User: The target is tRNA threonylcarbamoyladenosine biosynthesis protein TsaE, from Pseudomonadota.

Target sequence: MHQRRQMEYRIHLSDEAQMCALGEAFALELEPGAVVLLKGDLGSGKTTFAGSVIRGLGCASPVVSPTYTLVEEYITITHLVCHFDLYRLNDPNELEGLGIRDRCDGKRVLLIEWPENGAGALPQAHWEVQIDYADLGRTVCIQGGRPAKAIEAFIAS

Starting binder: MSKAVERAFKMLDKMESDDSIEEARKILRRINERVREEGSEELEEIRDEFVERFAKFLRRRRAREQ

Modelled complex:
Amino acid sequence: MHQRRQMEYRIHLSDEAQMCALGEAFALELEPGAVVLLKGDLGSGKTTFAGSVIRGLGCASPVVSPTYTLVEEYITITHLVCHFDLYRLNDPNELEGLGIRDRCDGKRVLLIEWPENGAGALPQAHWEVQIDYADLGRTVCIQGGRPAKAIEAFIAS
Amino acid sequence: MSKAVERAFKMLDKMESDDSIEEARKILRRINERVREEGSEELEEIRDEFVERFAKFLRRRRAREQ
Repeated sequence: MHQRRQMEYRIHLSDEAQMCALGEAFALELEPGAVVLLKGDLGSGKTTFAGSVIRGLGCASPVVSPTYTLVEEYITITHLVCHFDLYRLNDPNELEGLGIRDRCDGKRVLLIEWPENGAGALPQAHWEVQIDYADLGRTVCIQGGRPAKAIEAFIAS
Repeated sequence: MSKAVERAFKMLDKMESDDSIEEARKILRRINERVREEGSEELEEIRDEFVERFAKFLRRRRAREQ
């Protein structure tokens, strides 16, 4: 058996600064080749979270939303990152045109917003992040196949 | 356990700058590579402690910048 045990963390965030802090902490769990699915309704904070993860991996430059380009790439000293936004994807077969399989190379971290639009054609995820609206902010659920000590440290603080 | 790991924890204890943060990222990458290659329980515990301390440092730094 090679399936990993599912771990789940549920975090309430009151503002954007906490969203960014969570993404920075989560970045510490991302090994080269990690695949992260980012789910949530429009305006929930997926792009903000993704940007904070990219900065947490060591990207000094401003993060550009890939909503219209479908993919943006970032290079840090320690990581290669591809940030996909599939909101405008019409057909999962279009993912081959974006080169997602070539980018799933064991080196690149893949951050994929709106993965529902690529269902059936995405690589197997290591992490899933769900961001939901809440009365006073957001609830973020992070699921993965192993304990996330950086997230545990964030929660305990 | 290796002297490189001991030096990494000392660096985290003395962290004061963004340059120190970037060096910590490089060290974490090397620790992750060793865990992947060797897979020992000792290395996994070291990685977990490093990640926990690094996360706490980053959170404290962010709070000071506000």

Model: All structures and binding outcomes here are computed, not measured.

User: Is predicted binding gained or reduced with N32P, F54E and L58Q?

Model: Greatly reduced. Originally, binder N32 touches target E31, F54 and L58 rest against target L28, and L58 also meets target E24. The variant cannot be placed reliably. Proline may disrupt the second helix, and polar replacements probably suit that leucine poorly.

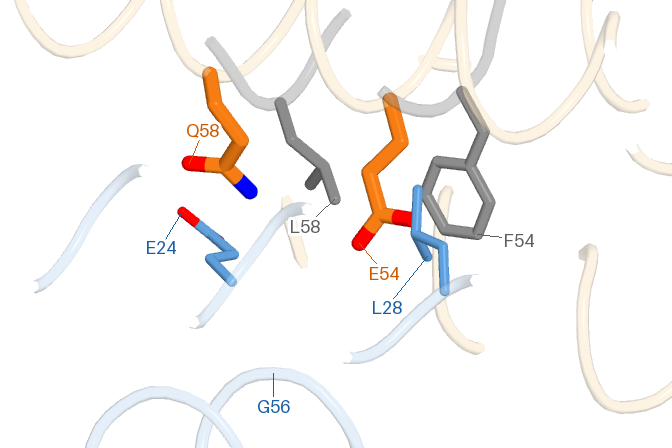
L58Q and F54E overlaid on the earlier pose, with old side chains gray, new ones orange and target E24, L28 and G56 blue. The close-ups each come from a single predicted structure, whose polar contacts are dashed; the description keeps to bonds found in a majority of the models.

User: Would you expect L58Y, R62V and Q66M to loosen the binder's hold?

Model: Yes, the predicted hold loosens sharply, leaving no dependable pose. Valine cannot keep binder R62's salt bridge to target E24, and tyrosine may crowd position 58. Binder Q66 only grazes target A17 beforehand.

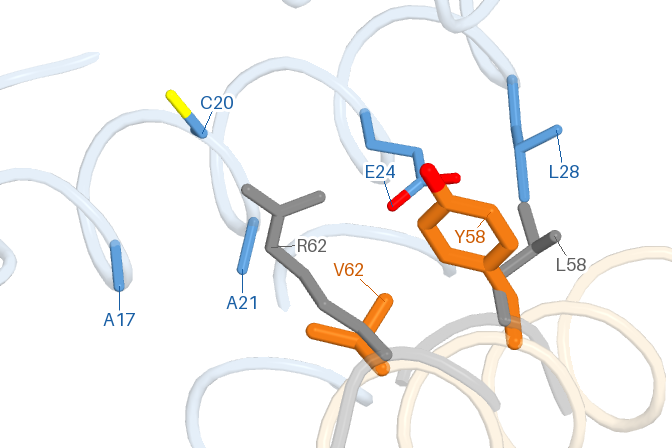
L58Y and R62V overlaid on the earlier pose, near target A21, E24 and L28.

User: I'm considering ordering E52N. Does it bind better or worse than the running best?

Model: Neither; predicted binding is about the same. Asparagine sits more snugly against target A153, while binder R47 loses its salt bridge to target E31. The starting design stays.

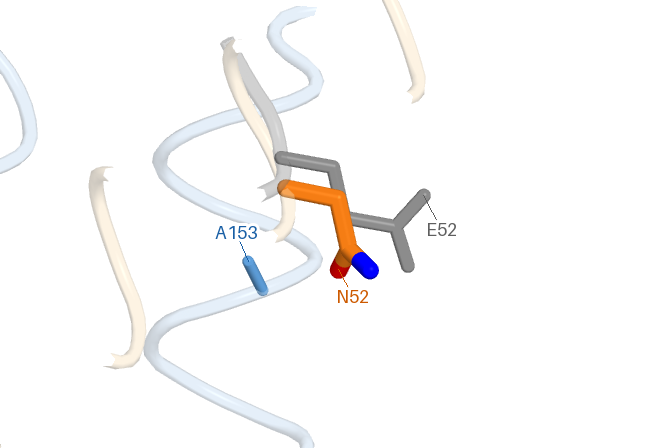
E52N beside target A153.

User: Would R36K, V51W and R62S be considered affinity-maturing?

Model: No, they erode predicted affinity, and the binder docks differently. Binder position 36 leaves target E31 and skims S65. Position 51 trades target K149 and A150 for Y68 and R88, and position 62 trades target C20, A21 and E24 for N93 and E96. Losing two salt bridges while adding bulk may disfavor the original site.

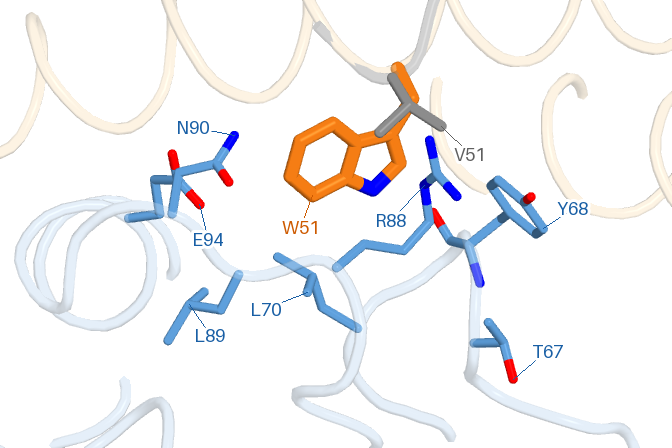
V51W near target Y68 and R88, with the old binder overlaid on the new pose.

User: Is binding gained or reduced with R59S, R62I and Q66W?

Model: Reduced, by prediction. Serine keeps a hydrogen bond to target S157, and tryptophan leans on target A17. Isoleucine retains target A21 but gives up C20 and the E24 salt bridge, a plausible cost that this step cannot isolate.

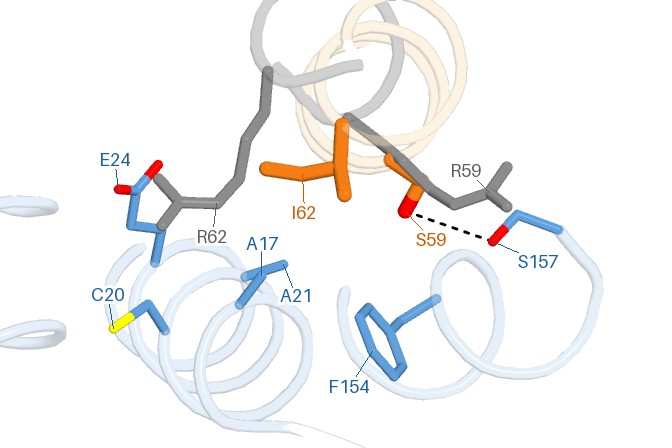
R62I and R59S with target A21, E24 and S157.

User: Would you expect E22N to loosen the hold?

Model: No, the predicted hold tightens, making this the running best. Binder E22 only brushes target G58 and I77, whereas asparagine settles against I77. A neutral residue may suit this nonpolar neighbor better. Binder R47 also exchanges its salt bridge to target E31 for one to E29.

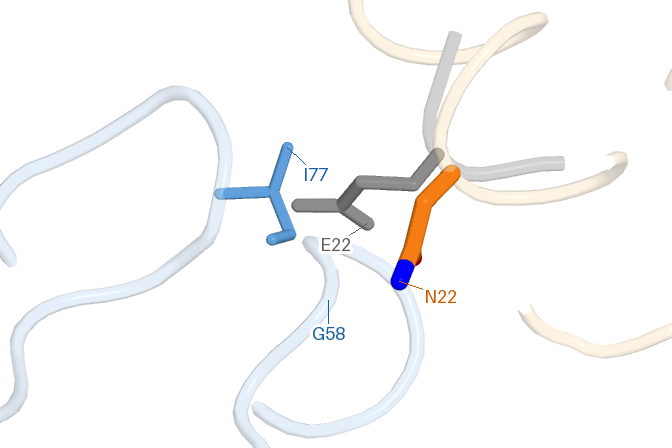
E22N beside target G58 and I77.

User: Should R30A bind better or worse than the running best?

Model: Neither; the prediction is about level, and it is not kept. Binder position 30 has no lasting target contact with either side chain.

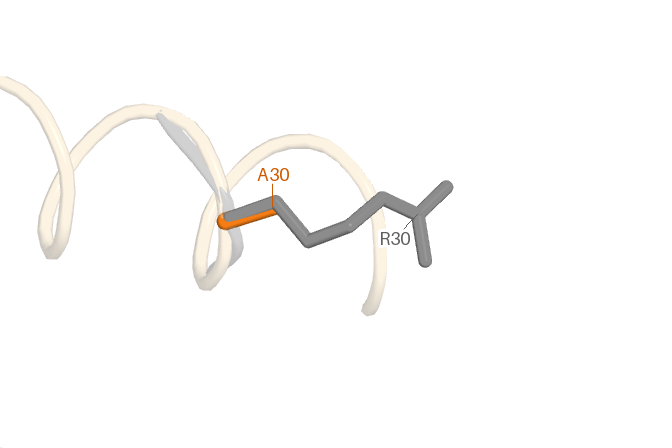
R30A, with no target residue near enough to draw.

User: Would R47E, D48E and R62E mature affinity?

Model: No, predicted affinity erodes severely, and the placement becomes uncertain. Binder R47 and R62 pair with target E29 and E24, so reversing their charges probably turns attraction into repulsion. D48E lengthens the residue lying against target K149.

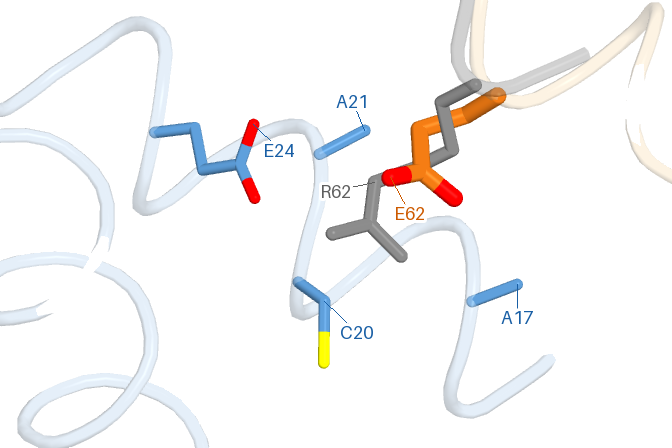
R62E near target C20, A21 and E24.

User: Is binding gained or reduced with R29A, E49A and A55V?

Model: Gained, in the predictions, and all three join the running best. Binder A55 reaches only target A150, while valine also meets A25, A153 and F154. Filling that hydrophobic patch is the likeliest explanation, though V55 is not tested alone. Binder position 29 still touches target T78, position 49 stays off the interface, and L58 loses target L28.

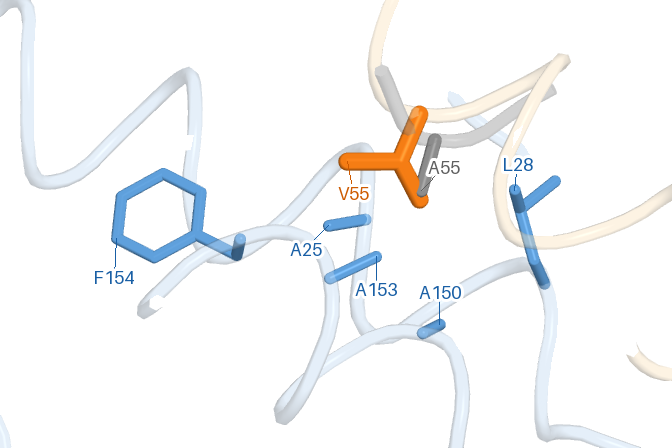
A55V among target A25, A150, A153 and F154.

User: Would you expect A29N, R47F, V51M and Q66F to loosen the hold?

Model: Yes, the modelled hold loosens greatly. Phenylalanine at 47 forfeits the salt bridge to target E29 and a hydrogen bond to target L28's backbone, which may matter most. Binder N29 drifts from target T78, and M51 swaps target K149 for L28. New contacts, including binder F66 against target A17 and a salt bridge from binder D48 to target K149, do not compensate.

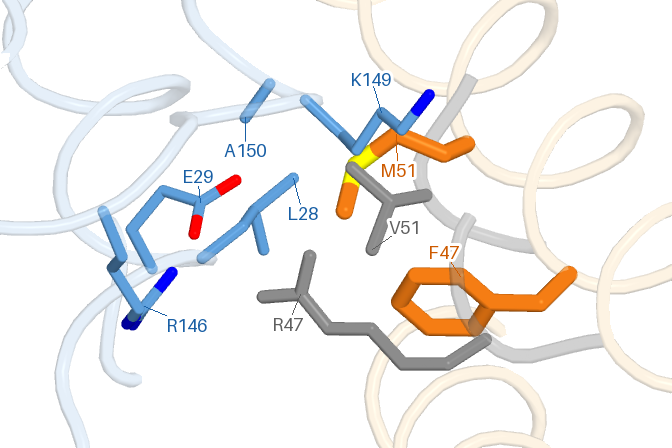
V51M and R47F near target L28, E29, K149 and A150.

User: What about ordering A29P, R47E, L58E and R61N: better or worse?

Model: Much worse in predicted binding, with no trustworthy pose. Proline may distort the helix where it meets target T78. The new glutamates would face target E29 and E24, probably repelling them. Binder R61 only skims target E24 beforehand.

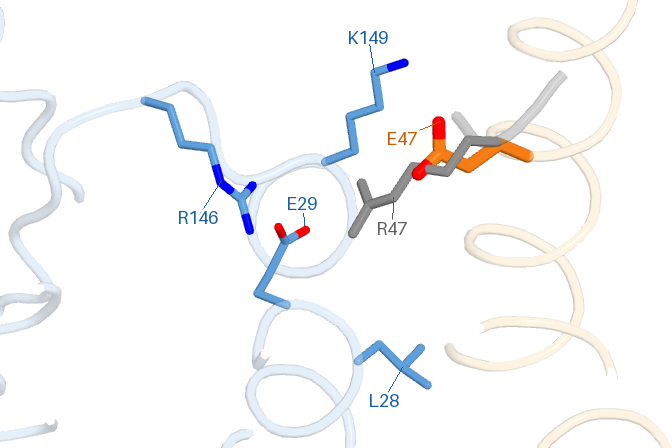
R47E near target L28, E29 and R146.

User: Would N22F, F54W, R59K and R61K count as affinity-maturing?

Model: No, computed affinity falls steeply. Binder F22 adds target G58 to I77, W54 keeps target L28, K59 still bonds to target F154 and S157, and K61 gains a salt bridge to target E24. Target A25 passes from binder V55 to L58. These contacts do not explain the drop, although the larger rings might strain the fit.

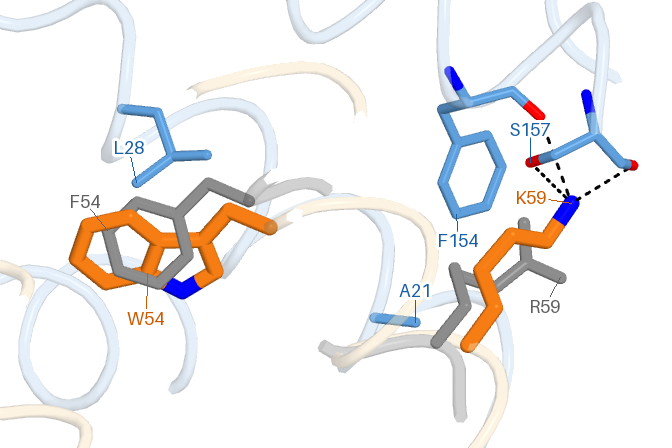
R59K and F54W with target L28, F154 and S157.

User: Is binding gained or reduced with K26R?

Model: Neither; it is predicted to be essentially unchanged, so the running best stands. Both long, positive side chains lie against target I77.

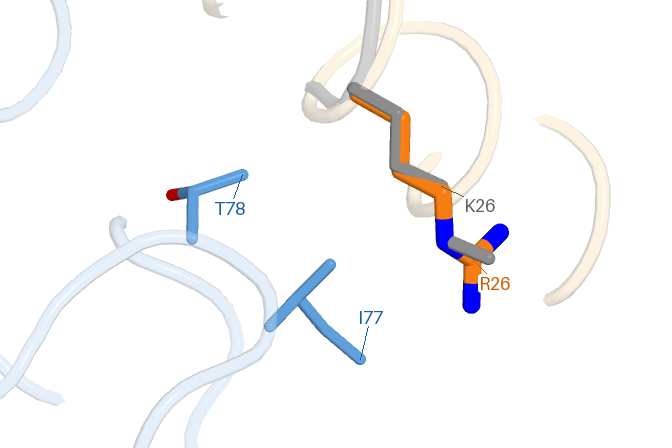
K26R beside target I77 and T78.

User: Would you expect R62H to loosen the hold?

Model: No, the expected hold is about the same, and it is not adopted here. Histidine keeps contact with target C20, A21 and E24, replacing the E24 salt bridge with a hydrogen bond. A full positive charge seems dispensable there.

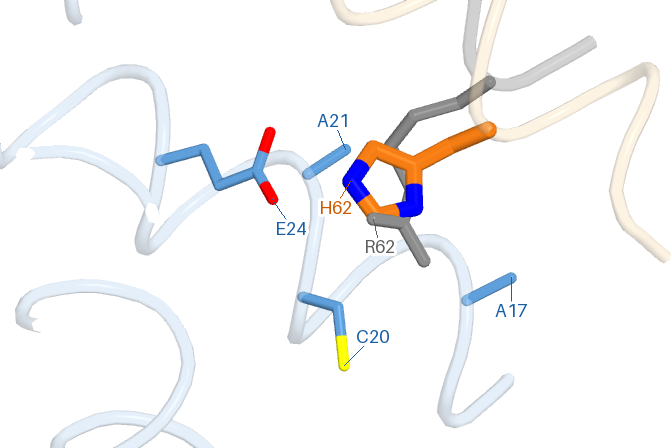
R62H with target C20, A21 and E24.

User: If I order K10R, E52A and R59K, is binding better or worse?

Model: Neither; it is modelled as similar, and the running best remains. Binder position 10 stays clear of the target, alanine at 52 draws back from target A153, and V51 loses target K149. Lysine at 59 preserves the hydrogen bond to target F154's backbone and still engages S157.

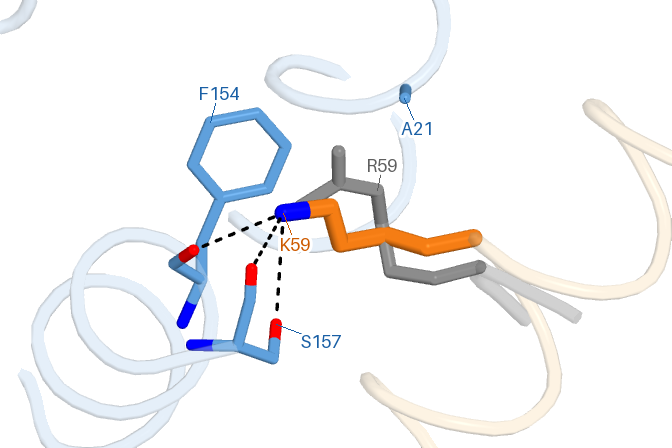
R59K beside target F154 and S157.

User: Would S20D, K26R, R59K and R62H be considered affinity-maturing?

Model: Yes, they mature predicted affinity, and all four enter the running best. Binder R26 keeps target I77, K59 keeps target F154 and S157, H62 hydrogen-bonds to target E24, and R25 gains contact with target G56. Position 20 makes no steady contact before or after. K26R and R62H are each neutral alone, and R59K is part of a neutral set, so the cause is unclear. Aspartate might stabilize the start of the second helix, or small effects may add up.

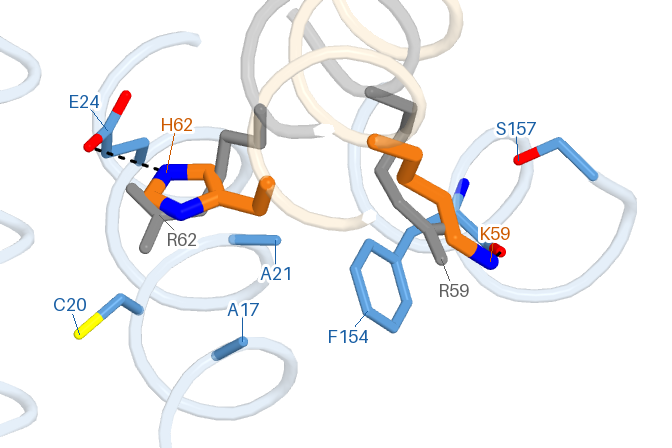
R62H and R59K with target A21, E24, F154 and S157.

User: Is binding gained or reduced with V55L?

Model: Predicted binding is reduced, so valine stays. Leucine touches the same target residues, A25, A150, A153 and F154. Binder K59 gains a hydrogen bond to target S157, but R25 loses side-by-side contact with target G56 and E52 loses target A153. The longer side chain may overfill the patch and shift the binder.

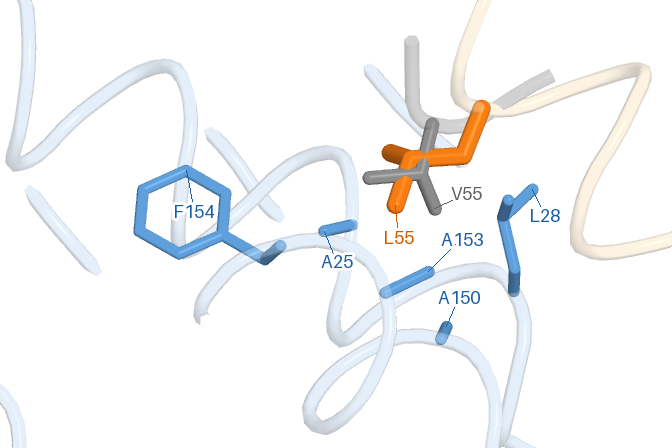
V55L among target A25, A150, A153 and F154.

User: Which design is best overall, and what does this target want?

Model: The best combines S20D, E22N, K26R, R29A, E49A, A55V, R59K and R62H. It has a confidently modelled interface and is predicted to bind far better than the start.

Final binder: MSKAVERAFKMLDKMESDDDINEARRILARINERVREEGSEELEEIRDAFVERFVKFLKRRHAREQ

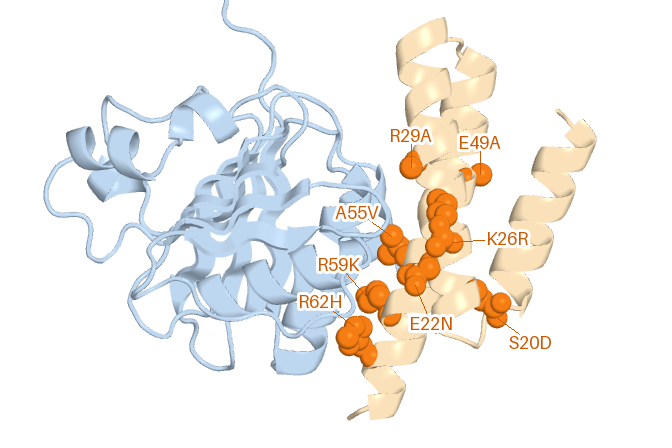
The final complex, with the target pale blue, the binder pale orange and side chains that differ from the start as orange spheres.

The predictions favor closely fitting hydrophobic residues on the binder's third helix: V51 against target K149 and A150, F54 against target L28, and L58 alongside target E24. At 55, valine is favored over leucine for the patch formed by target A25, A150, A153 and F154.

Around that core, they favor partners for the target's glutamates: binder R36 for E31, R47 for E29, and histidine or arginine at 62 for E24. Lysine or arginine at binder position 59 reaches target F154 and S157. On the second helix, neutral N22 and a long side chain at 26 meet target I77, alanine suffices against target T78, and R25 hydrogen-bonds to the backbone of target R55 and G56, though it is never varied.

The predictions argue against helix prolines, acidic residues facing target E24 or E29, and bulkier side chains at binder positions 51, 54, 55 and 58. Apart from V55L, those warnings come from combined substitutions, so each one's individual cost is uncertain.